# Fitting a helical minibinder to ribonuclease VapC

The binder covers a mostly helical surface of ribonuclease VapC, where leucines, an isoleucine and a tryptophan form a hydrophobic patch bordered by arginines, glutamates and a histidine.

The target sequence: MILVDTSIWIDHLRRGDRQLATLLEAGEVVCHPFVIGELACGRLARRRVILELLHALPRTGQAEHDEILMFIEERRLDGGGIGLIDAHILWAAVTQSHELWTRDARLRRIASRLGVAFGKG

The starting binder, 73 residues long: SREIELLEAAGEEVIEIIMESKNHKEAARRSKKLEKSFVEEHAESGEQADQYRYIFALLVGAGQLVVARRRAQ

The predicted pose of the binder on its target:
């Protein structure tokens, strides 16, 4: 399935994204709990409805803390300019066979290196 | 509020469309027709029309999981 990064969700909720709408309508989108958490920290129009709908999408698994620390080391994610939430998103994509869609150049580069980048990027 | 009730009712209609459709392509086509009618009837501006279209994509995505769960039971 396609794991959609926070930045793409923000753009969709503000301006729309035709590709994301197509993937949603096709049932191909999966959501990470921490992506929902990041969106919840922002200002959301129609907050209650949007959060309820995000929670109703297919959901990824979530790494335990020690598991994500091992993943960061094993996949050499340190120093690549990504944060802890990005590492969790990458872990879910790699371990659960999803493709990661992001517009962050650093995260996209790492996703490509790990073989999980959605599209050419 | 009135808008929330309309969106919840639209979500229920989307679920019914998905349940009744022969395949995913038919469900998408029927859902798009419902979206267009909803936008025409309820949107008061171009911005609100765009917002309803974005929410409708979410309604369809969420509805597919609801239907899949019901069919698995």
């Amino acid at each position: 399935m396609i794991l959609v990064d926070t930045s793409i969700w923000i753009d969709h909720l503000r301006r729309g994204d035709r590709q994301l709408a197509t993937l949603l309508e096709a049932g191909e989108v999966v959501c990470h709990p921490f992506v929902i958490g990041e969106l919840a920290c922002g200002r959301l129009a129609r907050r209650r409805v949007i959060l309820e709908l995000l929670h109703a999408l297919p959901r990824t698994g979530q790494a335990e803390h020690d598991e994500i620390l091992m993943f960061i080391e094993e996949r050499r994610l340190d120093g690549g300019g990504i944060g802890l939430i990005d590492a969790h998103i990458l872990w879910a994509a790699v371990t659960q066979s999803h493709e990661l869609w992001t517009r962050d150049a650093r995260l996209r580069r790492i996703a490509s290196r790990l073989g999980v980048a959605f599209g050419k990027g | 509020s009135r808008e929330i009730e309309l969106l919840e009712a639209a979500g229920e209609e989307v679920i019914e469309i998905i349940m009744e459709s022969k395949n995913h392509k038919e469900a998408a086509r029927r859902s798009k027709k419902l979206e267009k009618s909803f936008v025409e009837e309820h949107a008061e501006s171009g911005e609100q029309a765009d917002q309803y279209r974005y929410i409708f994509a979410l309604l369809v995505g969420a509805g597919q999981l609801v239907v899949a769960r019901r069919r698995a039971q």

Binder helix 3 lies across the patch, which includes target W9, L24, I50 and L53. Helix 1 meets target R46, R48 and V49, while helix 2 sits beside target E25 and A26. All structures and outcomes here are computed predictions, with no experiment behind them. Each round makes substitutions in the running best and is compared with it.

## The hydrophobic patch and neighbouring target E25

Round 1 makes L58->W and A62->Q in helix 3. How does the binder fare with two larger side chains?

It is a poorer predicted binder, and the start remains the running best. Binder L58 rests against target W9, L24 and L53, and tryptophan adds target I50 and L54 to these. Q62 keeps alanine's contact with target A56 and also reaches target L53. Elsewhere, however, binder Y54 loses its backbone hydrogen bond to target H12. The added bulk may shift the helix, though neither substitution can be blamed individually.

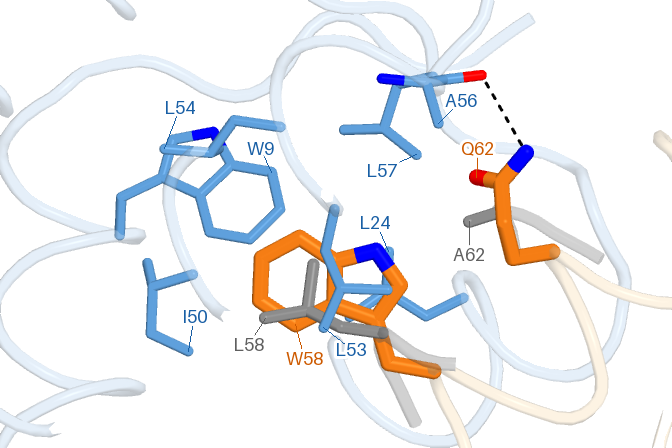
L58->W and A62->Q near target W9, L24, I50, L53, L54 and A56, with old side chains gray, new ones orange and target residues blue. These views use one predicted model apiece and draw its polar contacts as dashes; the text follows the consensus of the predictions, so the two can differ.

What happens in round 2, when A28->L lengthens a side chain on helix 2?

The substitution is expected to enhance affinity greatly and is carried forward. Alanine has no steady target contact, whereas leucine reaches target E25. Although glutamate ends in a charge, its stem is nonpolar, and leucine probably fills a gap beside it.

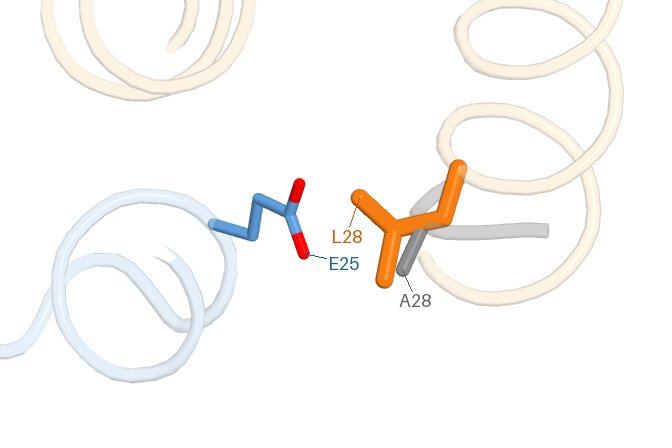
A28->L beside target E25.

## Around target R46

Round 3 puts a charge on helix 1 with L7->E. What does that do to the complex?

It is predicted to destabilize the complex severely, so L7 stays. Leucine only grazes target R46 and V49, while glutamate forms a salt bridge with that arginine. Yet binder E3 no longer rests against target R46, binder Q51 loses its hydrogen bond to it, and binder I55 parts from target I50. The new charge pair appears to disrupt an arrangement worth more than the bridge itself.

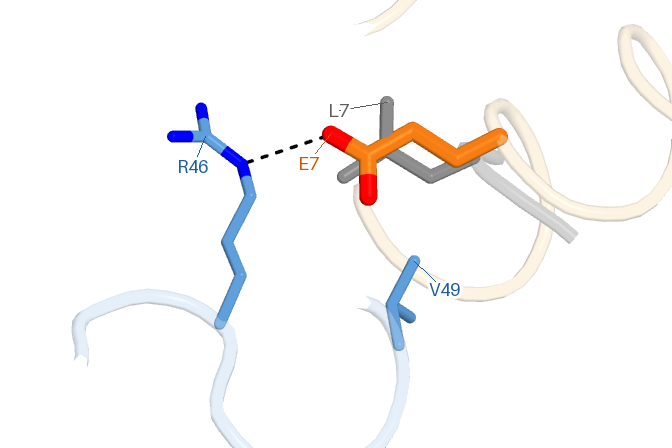
L7->E with target R46 and V49.

How does I55->W, in helix 3, turn out in round 4?

The predicted effect is strongly negative, and isoleucine is retained. Binder I55 nestles against target R46 and I50. The tryptophan cannot be placed reliably, so there are no new contacts to interpret. Its rings may simply be too large for the space.

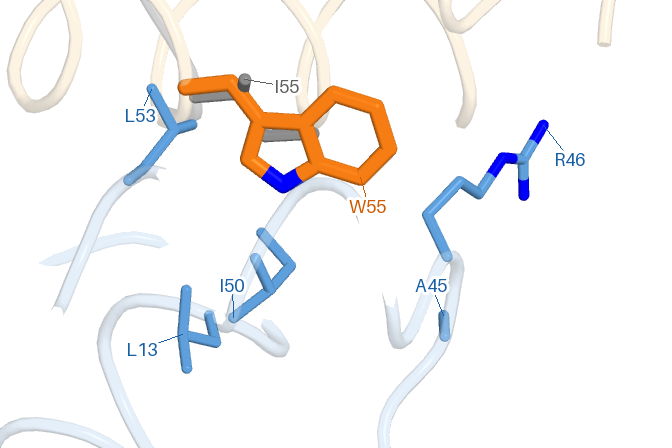
I55->W among target L13, A45, R46, I50 and L53.

## The perimeter of the patch

Round 5 shortens a side chain late in helix 3 with L65->A. Which way does the prediction move?

The variant is a far better predicted binder and becomes the running best. Alanine touches target L57 and P58, just as leucine does. Binder Q64 gains a hydrogen bond to the backbone of target L24, and binder R69 gains one to that of target A56, although binder A62 loses touch with that alanine. The smaller side chain plausibly lets the helix settle closer, bringing its polar neighbours within reach of the target backbone.

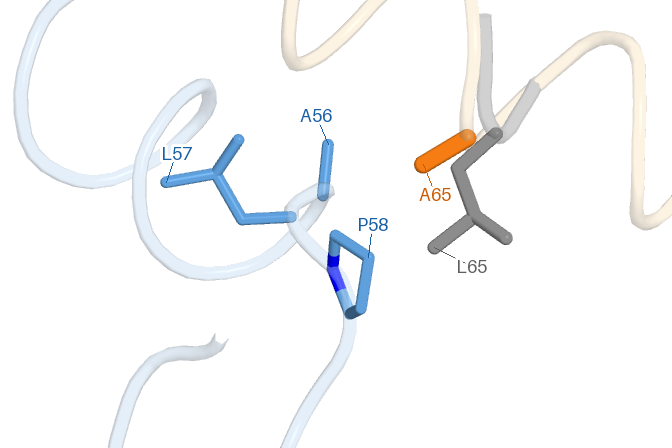
L65->A near target A56, L57 and P58.

In round 6, E8->A on helix 1 accompanies A57->S on helix 3. What is their net effect?

Together they are predicted to be harmless, but they bring no gain and are not kept. Removing binder E8 gives up a salt bridge to target R48 and contact with target V49, while relieving a close approach to the like charge of target E52. S57 preserves alanine's contacts with target A21 and L24 and adds a hydrogen bond to target H12. These effects may cancel, or each may be small.

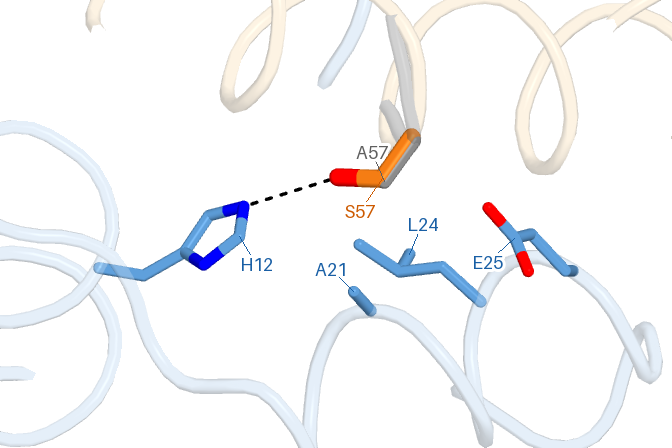
A57->S with target H12, A21, L24 and E25.

Does M19->A, on helix 1, matter in round 7?

The predicted effect is neutral, and the running best stands. Neither methionine nor alanine makes lasting contact with the target, which probably explains the indifference.

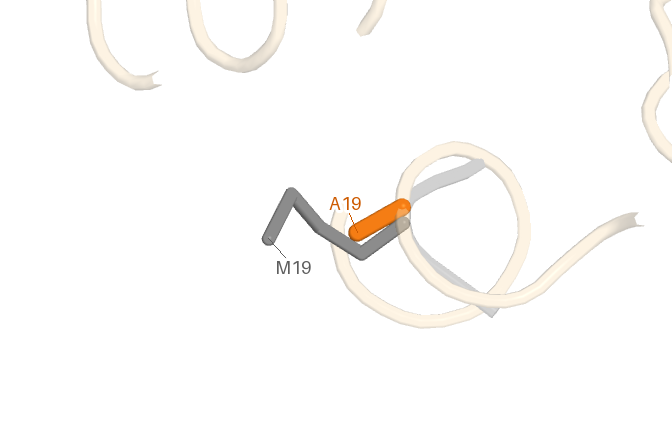
M19->A, with no target residue close enough to be drawn.

Round 8 exchanges one hydrophobic side chain for another in helix 3 with L59->M. What follows?

Expected affinity is about the same, so the substitution is not adopted in this round. Both residues lean on target L53, and flexible methionine seems an adequate stand-in for leucine. Binder I55 loses contact with target R46, and binder A57 with target L24, at no evident net cost.

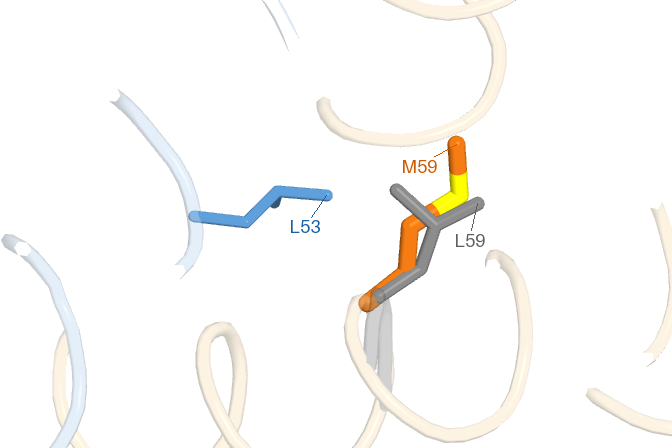
L59->M beside target L53.

What comes of H24->R on helix 2 in round 9?

It is predicted to be neither helpful nor harmful, and histidine stays. Both side chains lie against target A26. Histidine hydrogen-bonds to the backbone of target E25 and arginine to that of target A26, apparently an even trade.

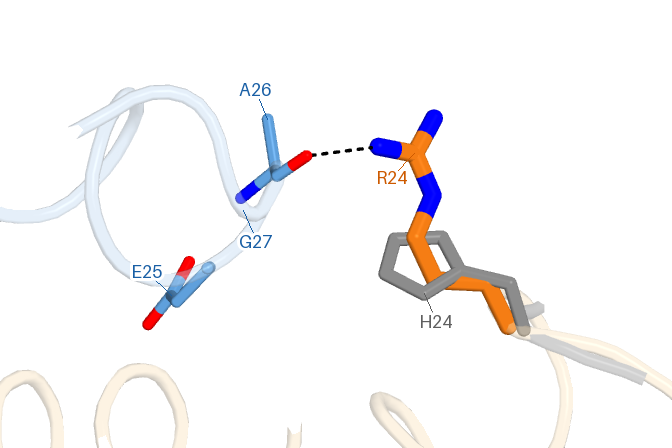
H24->R near target E25, A26 and G27.

## The charged borders

Round 10 returns to helix 1 with E8->Y. How does an aromatic residue compare with the acid?

The variant is a comparable predicted binder and is set aside. Tyrosine keeps the contact with target V49 and gives up the salt bridge to target R48. Where glutamate brings a like charge near target E52, tyrosine touches that residue and hydrogen-bonds to it. Together with round 6, this suggests that the bridge is dispensable, perhaps because repulsion offsets it.

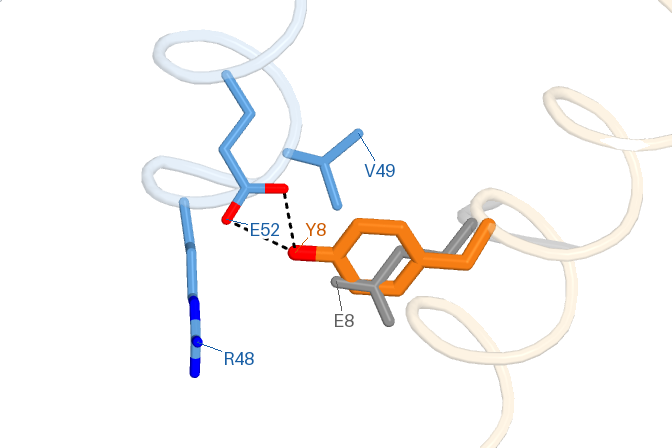
E8->Y with target R48, V49 and E52.

In round 11, E3->D shortens an acid on helix 1. Does its length count?

Predicted stability of the complex hardly changes, and E3 remains. Aspartate keeps both the close contact and the salt bridge with target R46, so either acid seems able to reach this flexible arginine.

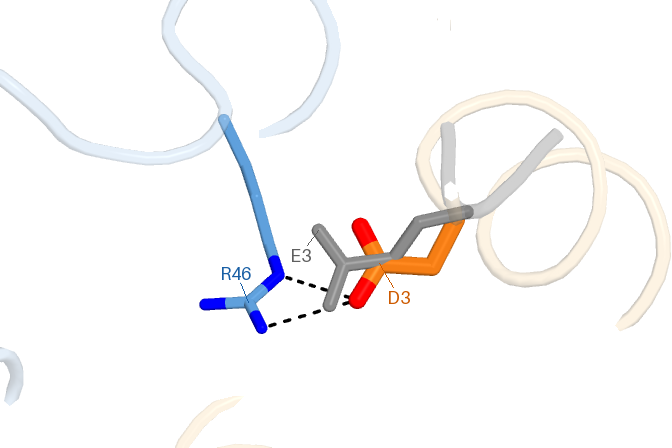
E3->D beside target R46.

How does the design respond to I4->V, one position along, in round 12?

The substitution is predicted to be harmless, though it is not taken up. Binder I4 touches target R46 and V49, while valine reaches only the latter. The contact lost with the extra carbon appears to contribute little.

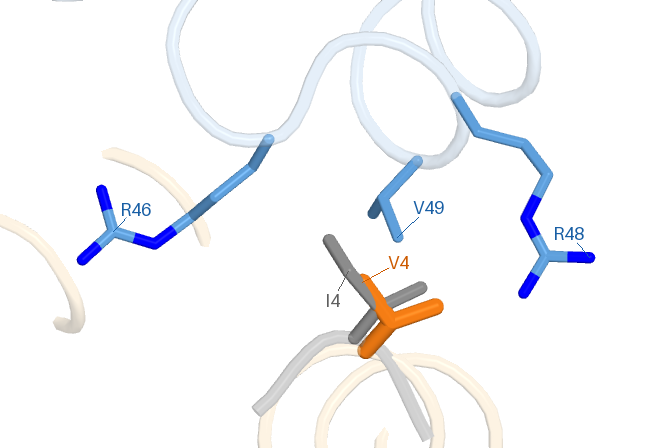
I4->V near target R46, R48 and V49.

Round 13 adds a positive charge to helix 3 through V60->R. What is the result?

No clear change in affinity is expected, and valine stays. Its nonpolar contact with target E25 gives way to a salt bridge. Binder Q64 gains a hydrogen bond to the backbone of target G27, while binder I55 and A57 lose contact with target R46 and L24, respectively. Those losses, or the cost of stripping water from the charges, may absorb any benefit.

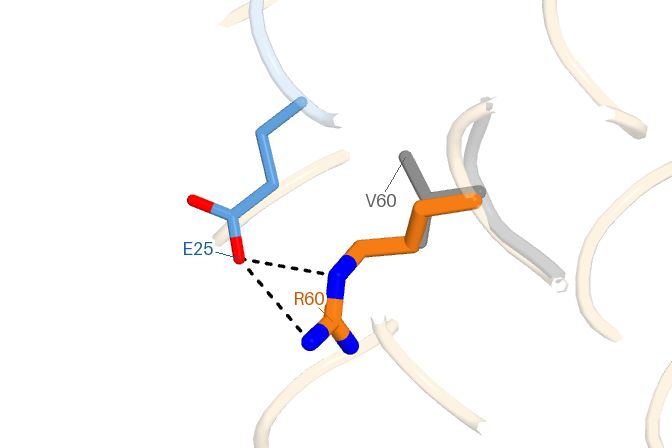
V60->R beside target E25.

## The flanks at target H12, L53 and E25

Round 14 combines Y54->A with L59->M in helix 3. How does the pair perform?

It is predicted to stabilize the complex, and both substitutions enter the running best. Binder Y54 lies along target H12, R15 and G16 and hydrogen-bonds to the backbone of target R15. Alanine keeps only the contact and backbone hydrogen bond with target H12. However, binder D50 now meets target R15, and binder Q51 bonds to the backbone of target R14. M59 retains leucine's contact with target L53.

Because L59->M alone is neutral on the same background in round 8, the gain probably comes from Y54->A, alone or in concert with methionine. Removing the ring may let neighbouring residues approach the target.

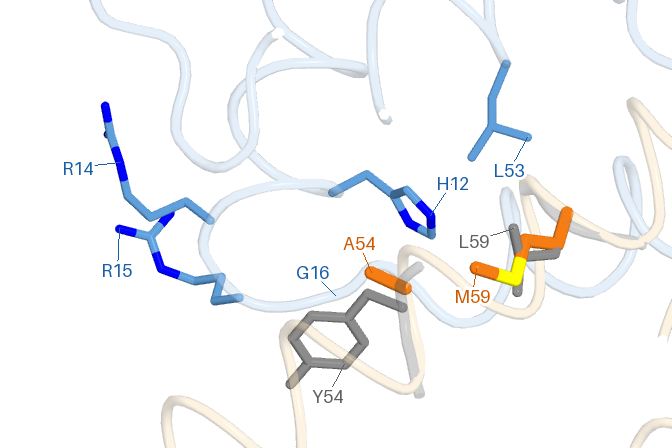
Y54->A and L59->M with target H12, R14, R15, G16 and L53.

What do A57->N and M59->W, both in helix 3, do in round 15?

They are expected to reduce affinity and are dropped. N57 keeps alanine's contacts with target A21 and L24, reaches target H12 and hydrogen-bonds to target E25. W59, like methionine, rests on target L53. Meanwhile binder L58 separates from target L24, and binder L7 from target V49. Extra bulk may loosen the hydrophobic fit, but the two substitutions' shares cannot be separated.

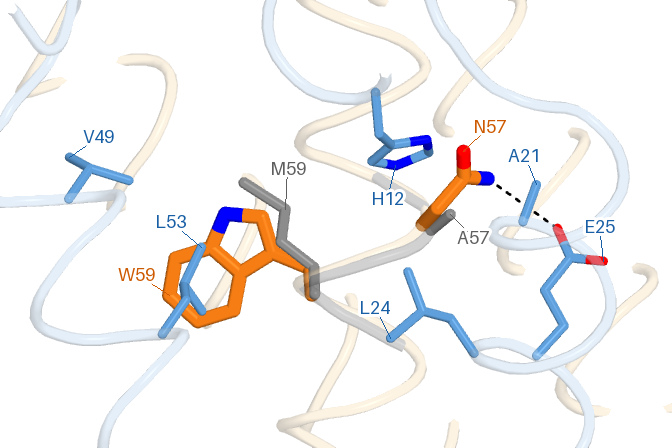
A57->N and M59->W among target H12, A21, L24, E25, V49 and L53.

Round 16 removes a charge from helix 2 with K32->T. Where does that leave the design?

It is about as good a predicted binder as before, and lysine is kept. Binder K32 forms a salt bridge with target E25, whereas threonine has no steady target contact. The bridge seems to add little, as is common for charge pairs exposed to water.

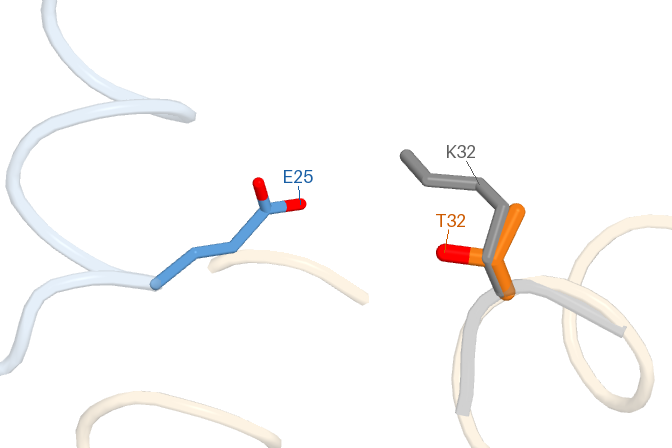
K32->T with target E25.

## The whole interface

The overall best is the design from round 14, carrying A28->L, Y54->A, L59->M and L65->A. It is a far better predicted binder than the start, and its interface is modelled with confidence.

Its sequence: SREIELLEAAGEEVIEIIMESKNHKEALRRSKKLEKSFVEEHAESGEQADQYRAIFALMVGAGQAVVARRRAQ

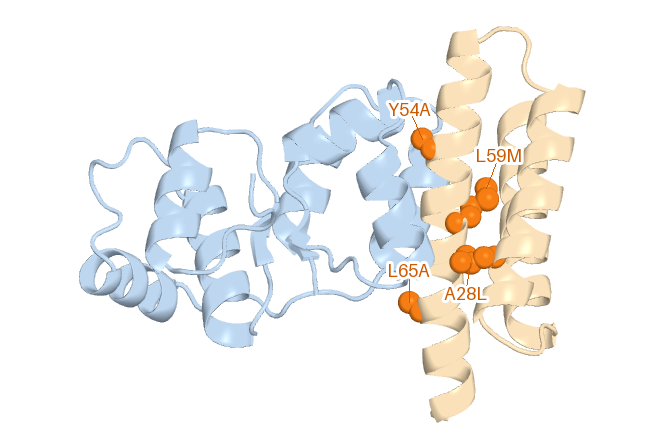
The whole final complex, with the target pale blue, the binder pale orange and side chains that differ from the start as orange spheres.

Against this target, the predictions favor medium-sized hydrophobic residues on helix 3: binder I55 against target I50, binder L58 on the patch around target W9, and leucine or methionine at binder position 59 against target L53. They favor alanine at binder position 65 and probably at 54, where small size seems to help nearby polar residues bond to the target backbone. On the other helices, they favor binder L28 beside target E25 and binder L7 beside target R46 and V49.

Binder positions 3, 4, 8, 24, 32 and 60 tolerate the alternatives tried, and neither added salt bridge improves predicted binding. The changes to avoid are glutamate at binder position 7, tryptophan at 55, and the paired enlargements at 58 and 62 or at 57 and 59. Overall, the predictions favor a close nonpolar fit that fills the gap beside target E25 without crowding helix 3.